User: The target is the thiamine biosynthesis protein ThiS from an unclassified member of candidate division NC10, possibly just one domain of it. The binder is a nanobody.

Target sequence: MSPVTLDKKSAITLKVVTMGKGVTNFVWEEPLSLGSLLQELGVNGKMDVRVNGATVEKTRRLADGDQVLIVPKIRGGCA

Starting nanobody: DVQLVESGGGVVQPGGSLRLSCVASGYTDSIYSMGWYRQAPGKEREKVAHIASTGSTNYADSAKGRFTISRDESKNTVYLQMNSLRPEDTAAYYCRALLGVVARTYWGQGTLVTVSS

Predicted starting complex, target first:
């Protein structure tokens, strides 16, 4: 009685880059939107998030090989 | 090998409470998140509660105000305090963790929660 979704998918590998941790490879076997990834990692609205160098909507479906950059927004003082 | 072992499931009456526990073993030094999912017969598995390594929590709408996720100080154990239980909460509850040097999802075997009079 430990069901797994067997009919779904191919795994994707993401490169997730965060301040302080560097690059971490993430392997996922289910469809994953940017918003779902951010919720998974606890990323809040004070972070700047880029996918392959561009700001995208949270509904963006992530694909194998995507690089997700997550860094603090630099708002205090200078912009 | 990584293992997630759930405990705390059982049969309770509506309005009752249960506390689920999940212990990760074979533990790596990088746990990114832990959480609880559930699957009722004939339904898709759904997230119930989630806690990231940052301490940030997230809950399904059906769980808000009634369920609380927390972690122990070692961060290899996650709890789900379930209060004001309803028959629609009846499901197998699964622990999930995202962890490892290469971050991968791991699932426990599940613990059964039945809410009935």
């Amino acid at each position: 009685m430990s069901p797994v979704t067997l009919d779904k998918k191919s795994a994707i590998t993401l490169k997730v880059v965060t301040m302080g941790k560097g690059v971490t490879n993430f392997v996922w076997e289910e469809p994953l939107s940017l918003g779902s990834l951010l919720q998974e990692l606890g990323v809040n609205g004070k972070m700047d998030v880029r996918v392959n160098g561009a700001t995208v909507e949270k509904t963006r479906r992530l694909a194998d090989g995507d690089q997700v950059l997550i860094v603090p927004k630099i708002r205090g003082g200078c912009a | 090998d990584v293992q997630l072992v759930e405990s705390g499931g059982g049969v309770v009456q509506p309005g009752g409470s249960l506390r689920l526990s999940c212990v990760a073993s074979g533990y790596t030094d990088s746990i990114y998140s832990m959480g609880w999912y559930r699957q009722a017969p004939g339904k898709e598995r759904e997230k119930v509660a989630h806690i990231a390594s940052t301490g940030s929590t997230n809950y399904a709408d059906s769980a808000k105000g009634r369920f609380t996720i927390s972690r122990d100080e070692s961060k290899n154990t996650v709890y789900l305090q379930m209060n004001s239980l309803r028959p629609e909460d009846t499901a197998a509850y699964y622990c999930r963790a995202l962890l490892g040097v290469v971050a991968r999802t791991y699932w426990g075997q599940g613990t059964l929660v039945t809410v009935s009079s």

Where is the site?

Reply: It spans the target's strand residues K21 and T24 through W28, helix residues Q39 through L41, and loop residues E30 and G42 through N44. Numbering runs sequentially along each chain, without an antibody scheme. All structures and outcomes here are computed, and none is measured. Every substitution is in the nanobody, and each variant is compared with the template, the best design so far.

User: What do H50Y and V102R do?

Reply: H50 in CDR2 rests on the target's E40 and hydrogen bonds to its backbone, while V102 in CDR3 lies against the target's N25. The pair is predicted to diminish binding sharply. No reliable pose emerges, and either larger side chain might crowd the interface.

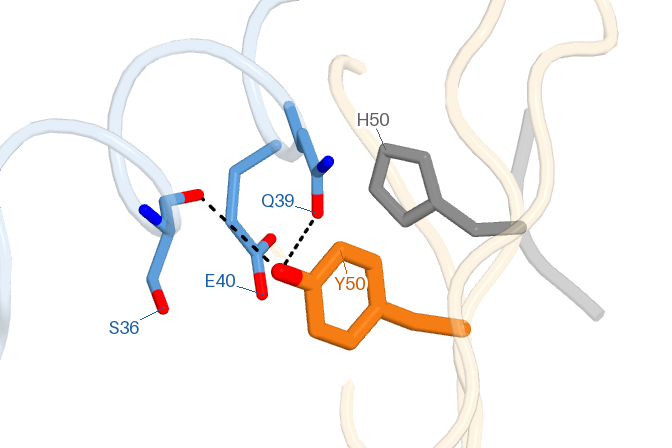
H50Y near the target's S36, Q39 and E40, with the old side chain gray, the new one orange and target residues blue. Throughout, dashed lines are the polar contacts of just the one model drawn; the discussion ignores those that don't recur across predictions.

User: And A103L with R104W?

Reply: In CDR3, A103 forms backbone hydrogen bonds with the target's N25 and V27 and touches F26; R104 leans on the target's V27. The calculation strongly disfavors this variant and cannot place it confidently. Added bulk may keep the two backbones from pairing.

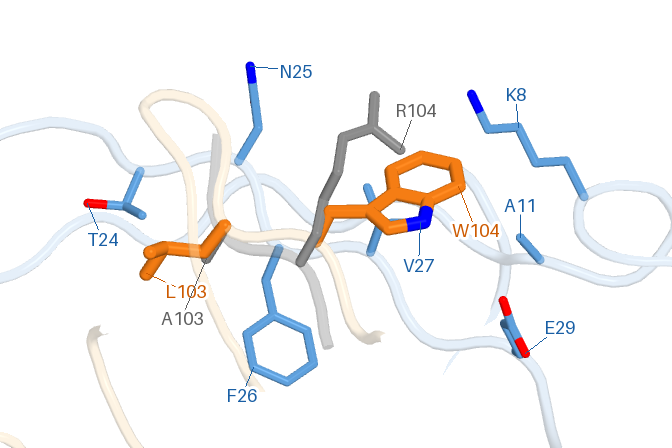
A103L and R104W beside the target's T24 through V27.

User: How about S56K and R96I?

Reply: S56 in CDR2 only grazes the target's G42, whereas R96 in CDR3 makes a salt bridge with the target's E40. The combination is computed to be very unfavorable, with no dependable pose. Isoleucine cannot keep that salt bridge, a plausible cause.

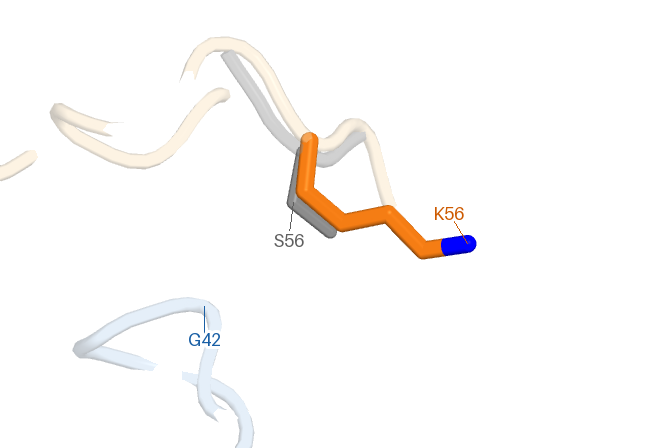
S56K near the target's G42, laid onto the template's pose.

User: What about S33E with V102Y?

Reply: S33 in CDR1 hydrogen bonds to the target's E40, and V102 contacts the target's N25. Together these are predicted to be very harmful, and the pose is uncertain. The new glutamate could repel E40, though the tyrosine may contribute.

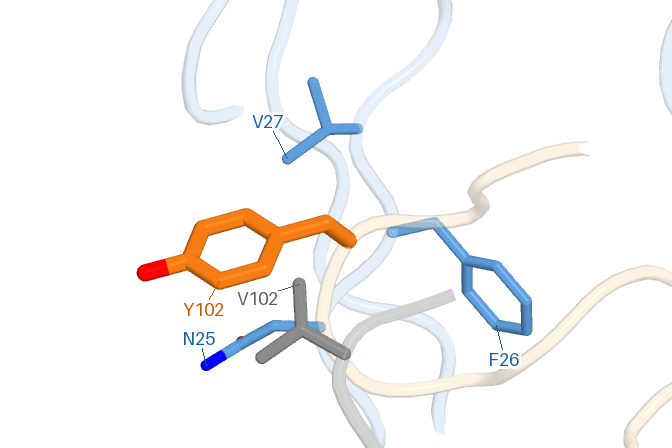
V102Y beside the target's N25, F26 and V27.

User: Suppose H50N, S56R, V101Y and T105Y come together?

Reply: H50 holds the target's E40 backbone. S56, V101 and T105 merely brush the target's G42, T24 and V27, respectively. This variant is predicted to boost binding, and it becomes the template with all four substitutions.

N50 hydrogen bonds to the target's Q39 backbone, R56 lies against G42 and N44, and Y101 still hardly meets T24. Y105 covers the target's W28, E29 and E30 and bonds to the E29 backbone. The binder's R96 adds a salt bridge with E30, and its S33 now also rests against E40. Longer side chains probably reach unused surface, but none can be credited alone.

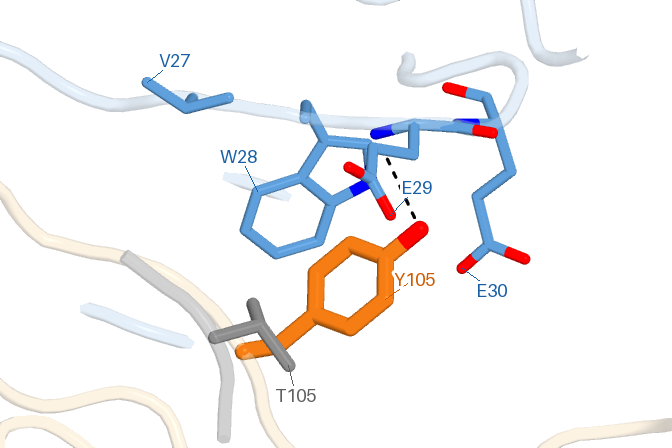
T105Y alongside the target's V27 through E30.

User: What happens with R96Y and L98R?

Reply: R96 now bridges the target's E30 and E40 and touches W28. L98 in CDR3 sits on the target's aromatic F26 and W28. The result is heavily disfavored by the calculation, with no credible pose. Removing charge near the glutamates while adding it on a hydrophobic patch likely mismatches both.

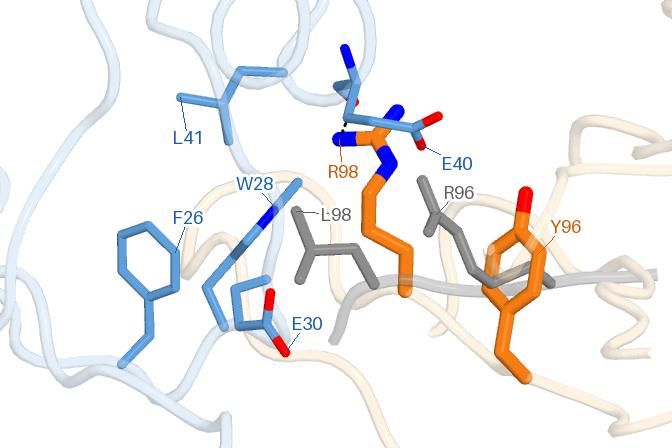
R96Y and L98R among the target's F26, W28, E30, E40 and L41.

User: And V102I with A103P?

Reply: V102 rests on the target's N25, and A103 pairs with the backbone of N25 and V27. These substitutions are computed to be highly unfavorable. I102 only skims the strand. P103 touches the target's T24 and F26 and keeps the V27 bond, but loses the one to N25, probably because proline has no amide hydrogen to donate. The binder's Y105 also shifts from E30 toward E40.

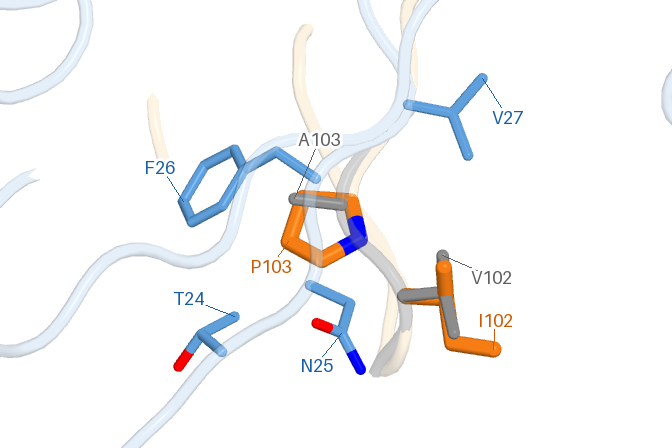
V102I and A103P along the target's T24 through V27.

User: How do T54D and A103G fare?

Reply: T54 in CDR2 sits at the fringe of the target's L41 and G42; A103 holds the strand and touches its F26. A large drop in binding is predicted, and no pose is trustworthy. Glycine may loosen the loop, or aspartate may suit this acidic region poorly.

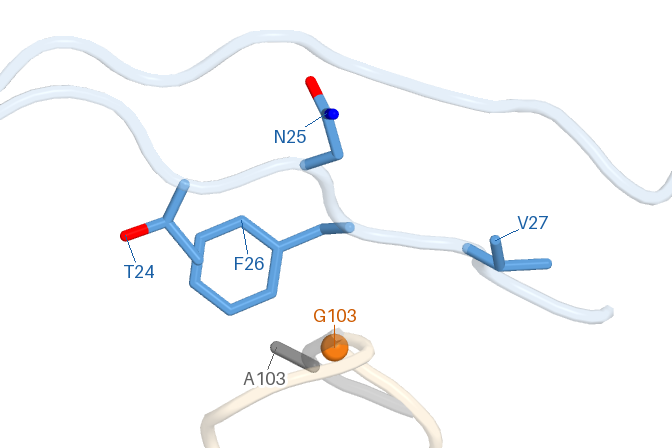
A103G opposite the target's T24 through V27.

User: What about S33A and R56Y?

Reply: S33 touches and hydrogen bonds to the target's E40, while R56 lies on the target's G42 and N44. The calculation disfavors the pair by a wide margin. Y56 keeps both contacts and adds a hydrogen bond to N44, but A33 scarcely reaches E40. Nearby contacts rearrange, with the binder's Y32 leaving the target's L41. Losing the serine hydroxyl may outweigh the new bonds, although it is not tested alone.

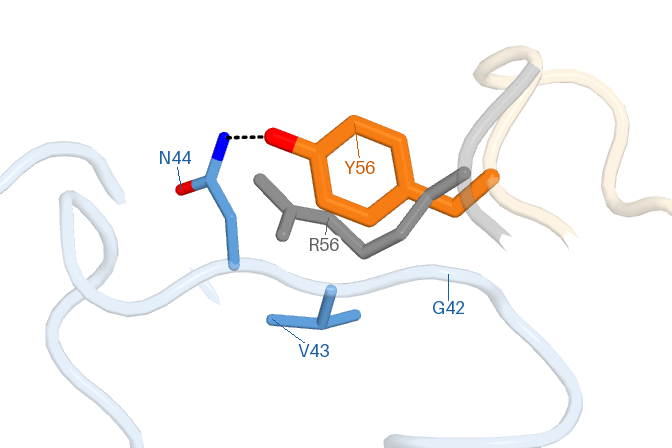
R56Y beside the target's G42, V43 and N44.

User: And R56F together with R96D?

Reply: R56 covers the target's G42 and N44, and R96 pairs with its E30 and E40. This is predicted to be severely harmful, leaving no convincing pose. Aspartate at 96 would plausibly turn attraction to those glutamates into repulsion.

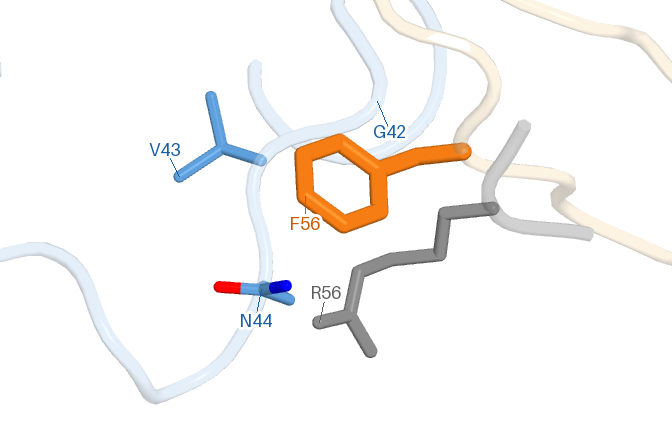
R56F near the target's G42, V43 and N44.

User: What of N50R, R56L, A103S and Y105L?

Reply: N50 bonds to the target's Q39 backbone and R56 meets its G42 and N44. A103 pairs with the target's strand, and Y105 spans its W28 through E30. The set is computed to be strongly unfavorable. With no reliable pose and so many contacts disturbed, the cause cannot be located.

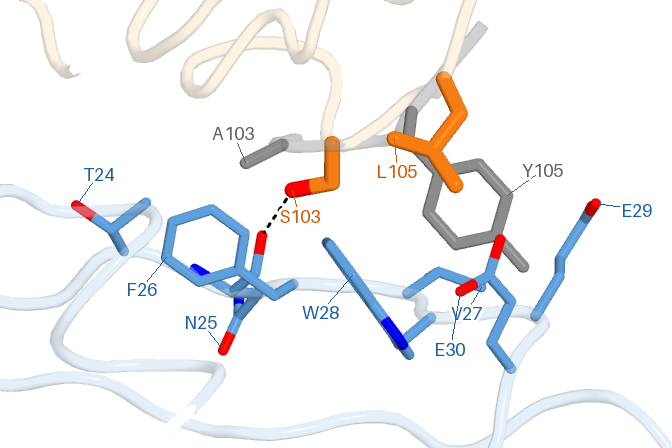
A103S and Y105L along the target's T24 through E30.

User: How about R56T and V102S?

Reply: R56 contacts the target's G42 and N44, and V102 its N25. The two are predicted to diminish binding greatly. T56 only brushes G42, and S102 has no lasting contact, suggesting that these smaller side chains leave useful surface uncovered.

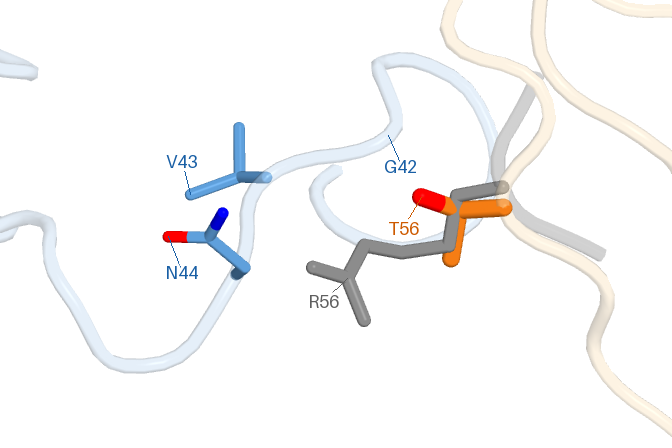
R56T near the target's G42, V43 and N44.

User: What do N50Q and Y105H do?

Reply: N50 bonds to the target's Q39 backbone; Y105 lies across its W28, E29 and E30 and bonds to the E29 backbone. This variant is favored by the calculation, so both substitutions enter the template.

Q50 rests on the target's E40 and bonds to its backbone. H105 keeps the W28 contact and turns to E40, touching it and forming a hydrogen bond. Elsewhere, the binder's S30 bonds to the target's K21, A52 meets L41 and T54 bonds to the G42 backbone, while R96 leaves W28. Polar groups gathering around E40 may seat the nanobody better, but the two effects cannot be separated.

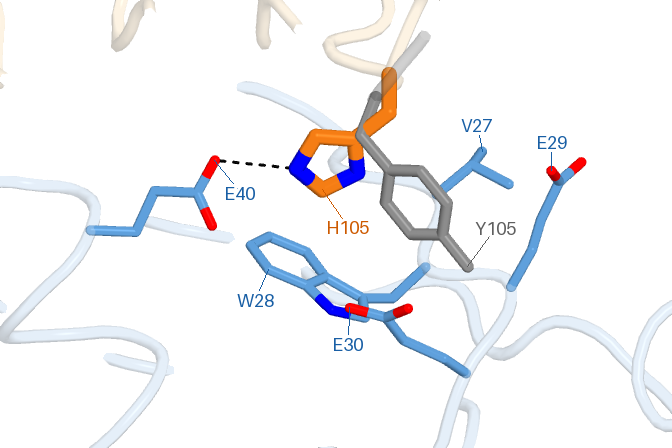
Y105H among the target's V27 through E30 and E40.

User: And Y32D with R96K?

Reply: Y32 in CDR1 lies against the target's K21, F26 and L41, and R96 forms a salt bridge with the target's E30. The pair is predicted to be very harmful, with no secure pose. Lysine preserves the charge, so losing the aromatic ring is the likelier cause, though arginine's shape may matter too.

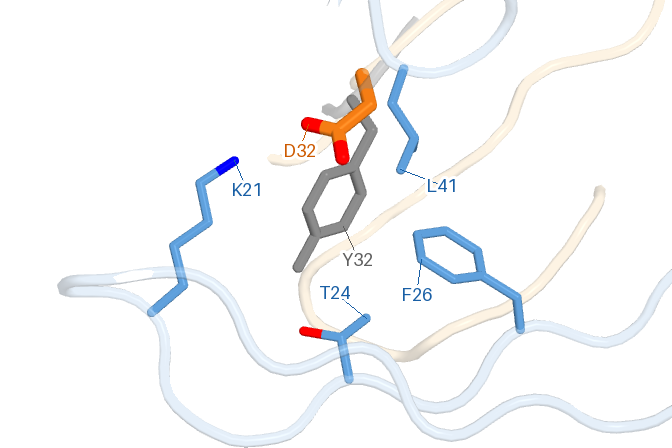
Y32D near the target's K21, T24, F26 and L41.

User: What about S33E and N58F?

Reply: S33 bonds to the target's E40, and N58 in CDR2 touches the target's Q39. The calculation strongly disfavors them and settles on no clear pose. Both variants carrying S33E behave this way, consistent with repulsion from E40, but each includes another substitution.

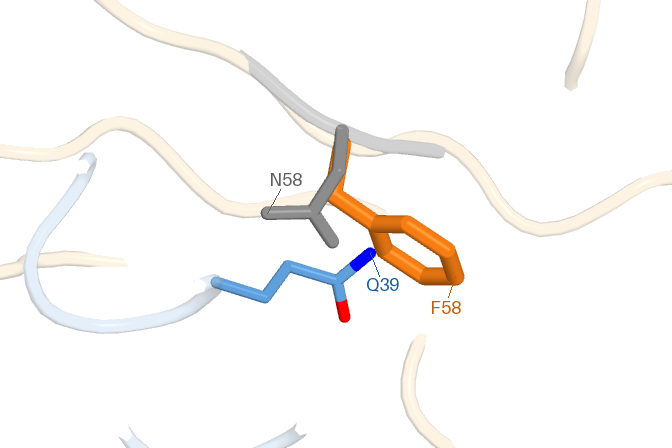
N58F beside the target's Q39, laid onto the template's pose.

User: How do Y32S, R56N, Y101N and A103I fare?

Reply: Y32 covers the target's K21, F26 and L41, and R56 its G42 and N44. Y101 skims the target's T24 and N25, while A103 pairs with the strand. This combination is computed to be highly unfavorable, and its placement is unreliable. Lost aromatic contact or crowding at 103 could each be responsible.

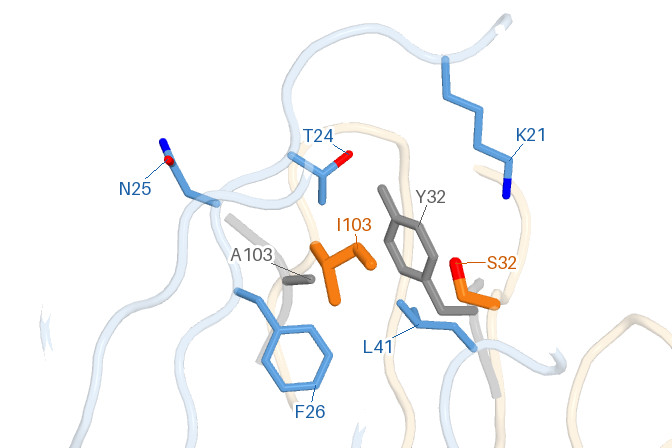
Y32S and A103I near the target's K21, T24, N25, F26 and L41.

User: And S30D with R104N?

Reply: S30 in CDR1 hydrogen bonds to the target's K21, and R104 rests on the target's V27. These are predicted to diminish binding, plainly but not drastically. D30 makes a salt bridge with K21, N104 still touches V27, and the binder's R56 gains a bond to the V43 backbone. However, Y32 loses the target's L41, and H105 no longer rests against E40. Those losses may outweigh an exposed salt bridge.

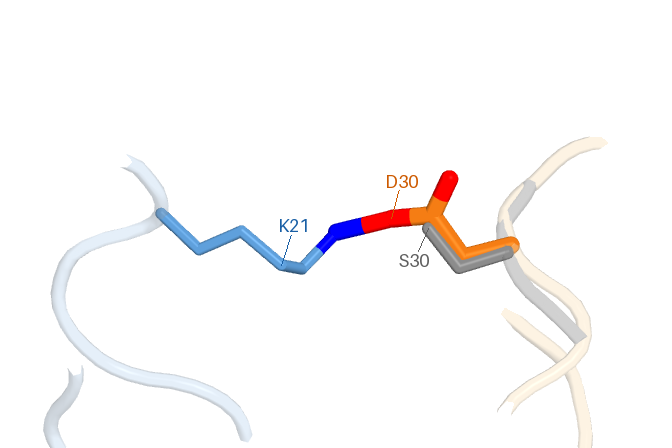
S30D facing the target's K21.

User: What happens with Q50H and A52K?

Reply: Q50 holds the target's E40, and A52 in CDR2 sits against the target's L41. The variant is heavily disfavored by the calculation and has no dependable pose. Histidine at 50 fits in the starting design, so suspicion falls on a long, charged lysine crowding L41.

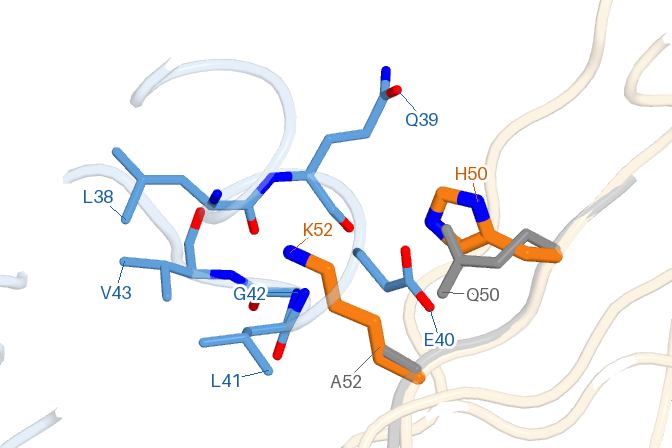
Q50H and A52K near the target's L38 through V43, laid onto the template's pose.

User: Which design comes out best overall?

Reply: The template carrying H50Q, S56R, V101Y and T105H relative to the start. It is predicted to bind far better than the starting nanobody, with a confidently modelled interface.

Final sequence: DVQLVESGGGVVQPGGSLRLSCVASGYTDSIYSMGWYRQAPGKEREKVAQIASTGRTNYADSAKGRFTISRDESKNTVYLQMNSLRPEDTAAYYCRALLGYVARHYWGQGTLVTVSS

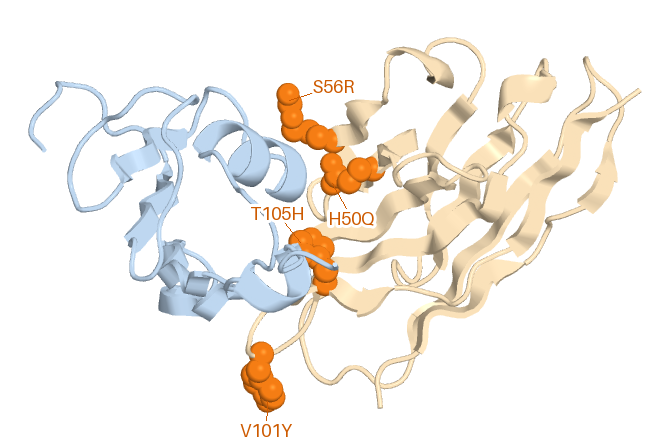
The whole final complex, with the target pale blue, the binder pale orange and side chains that differ from the start as orange spheres.

User: So what does this target want from a binder?

Reply: Since substitutions always come in groups, preferences at single positions are inferences. The predictions favor a CDR3 that pairs backbone to backbone with the target's N25 and V27, using a small alanine at 103 flanked by V102 and R104. They favor hydrophobic cover for the target's F26, W28 and L41, supplied by the binder's aromatic Y32, aliphatic L98 and small A52.

Around the target's E40, they favor hydrogen bonding side chains: the binder's S33, Q50 and H105. Arginine at 96 meets the target's acidic E30, and another at 56 reaches G42 and N44. At the rim, the binder's K47 and N58 meet Q39, S30 bonds to K21, and T54 bonds to the G42 backbone.

The predictions argue against acidic residues at 33 or 96, charges on the hydrophobic patch, bulk at 52, shrinking 32 or 56, and replacing the alanine at 103. An extra hydrogen bond or salt bridge does not ensure better predicted binding when central contacts are lost.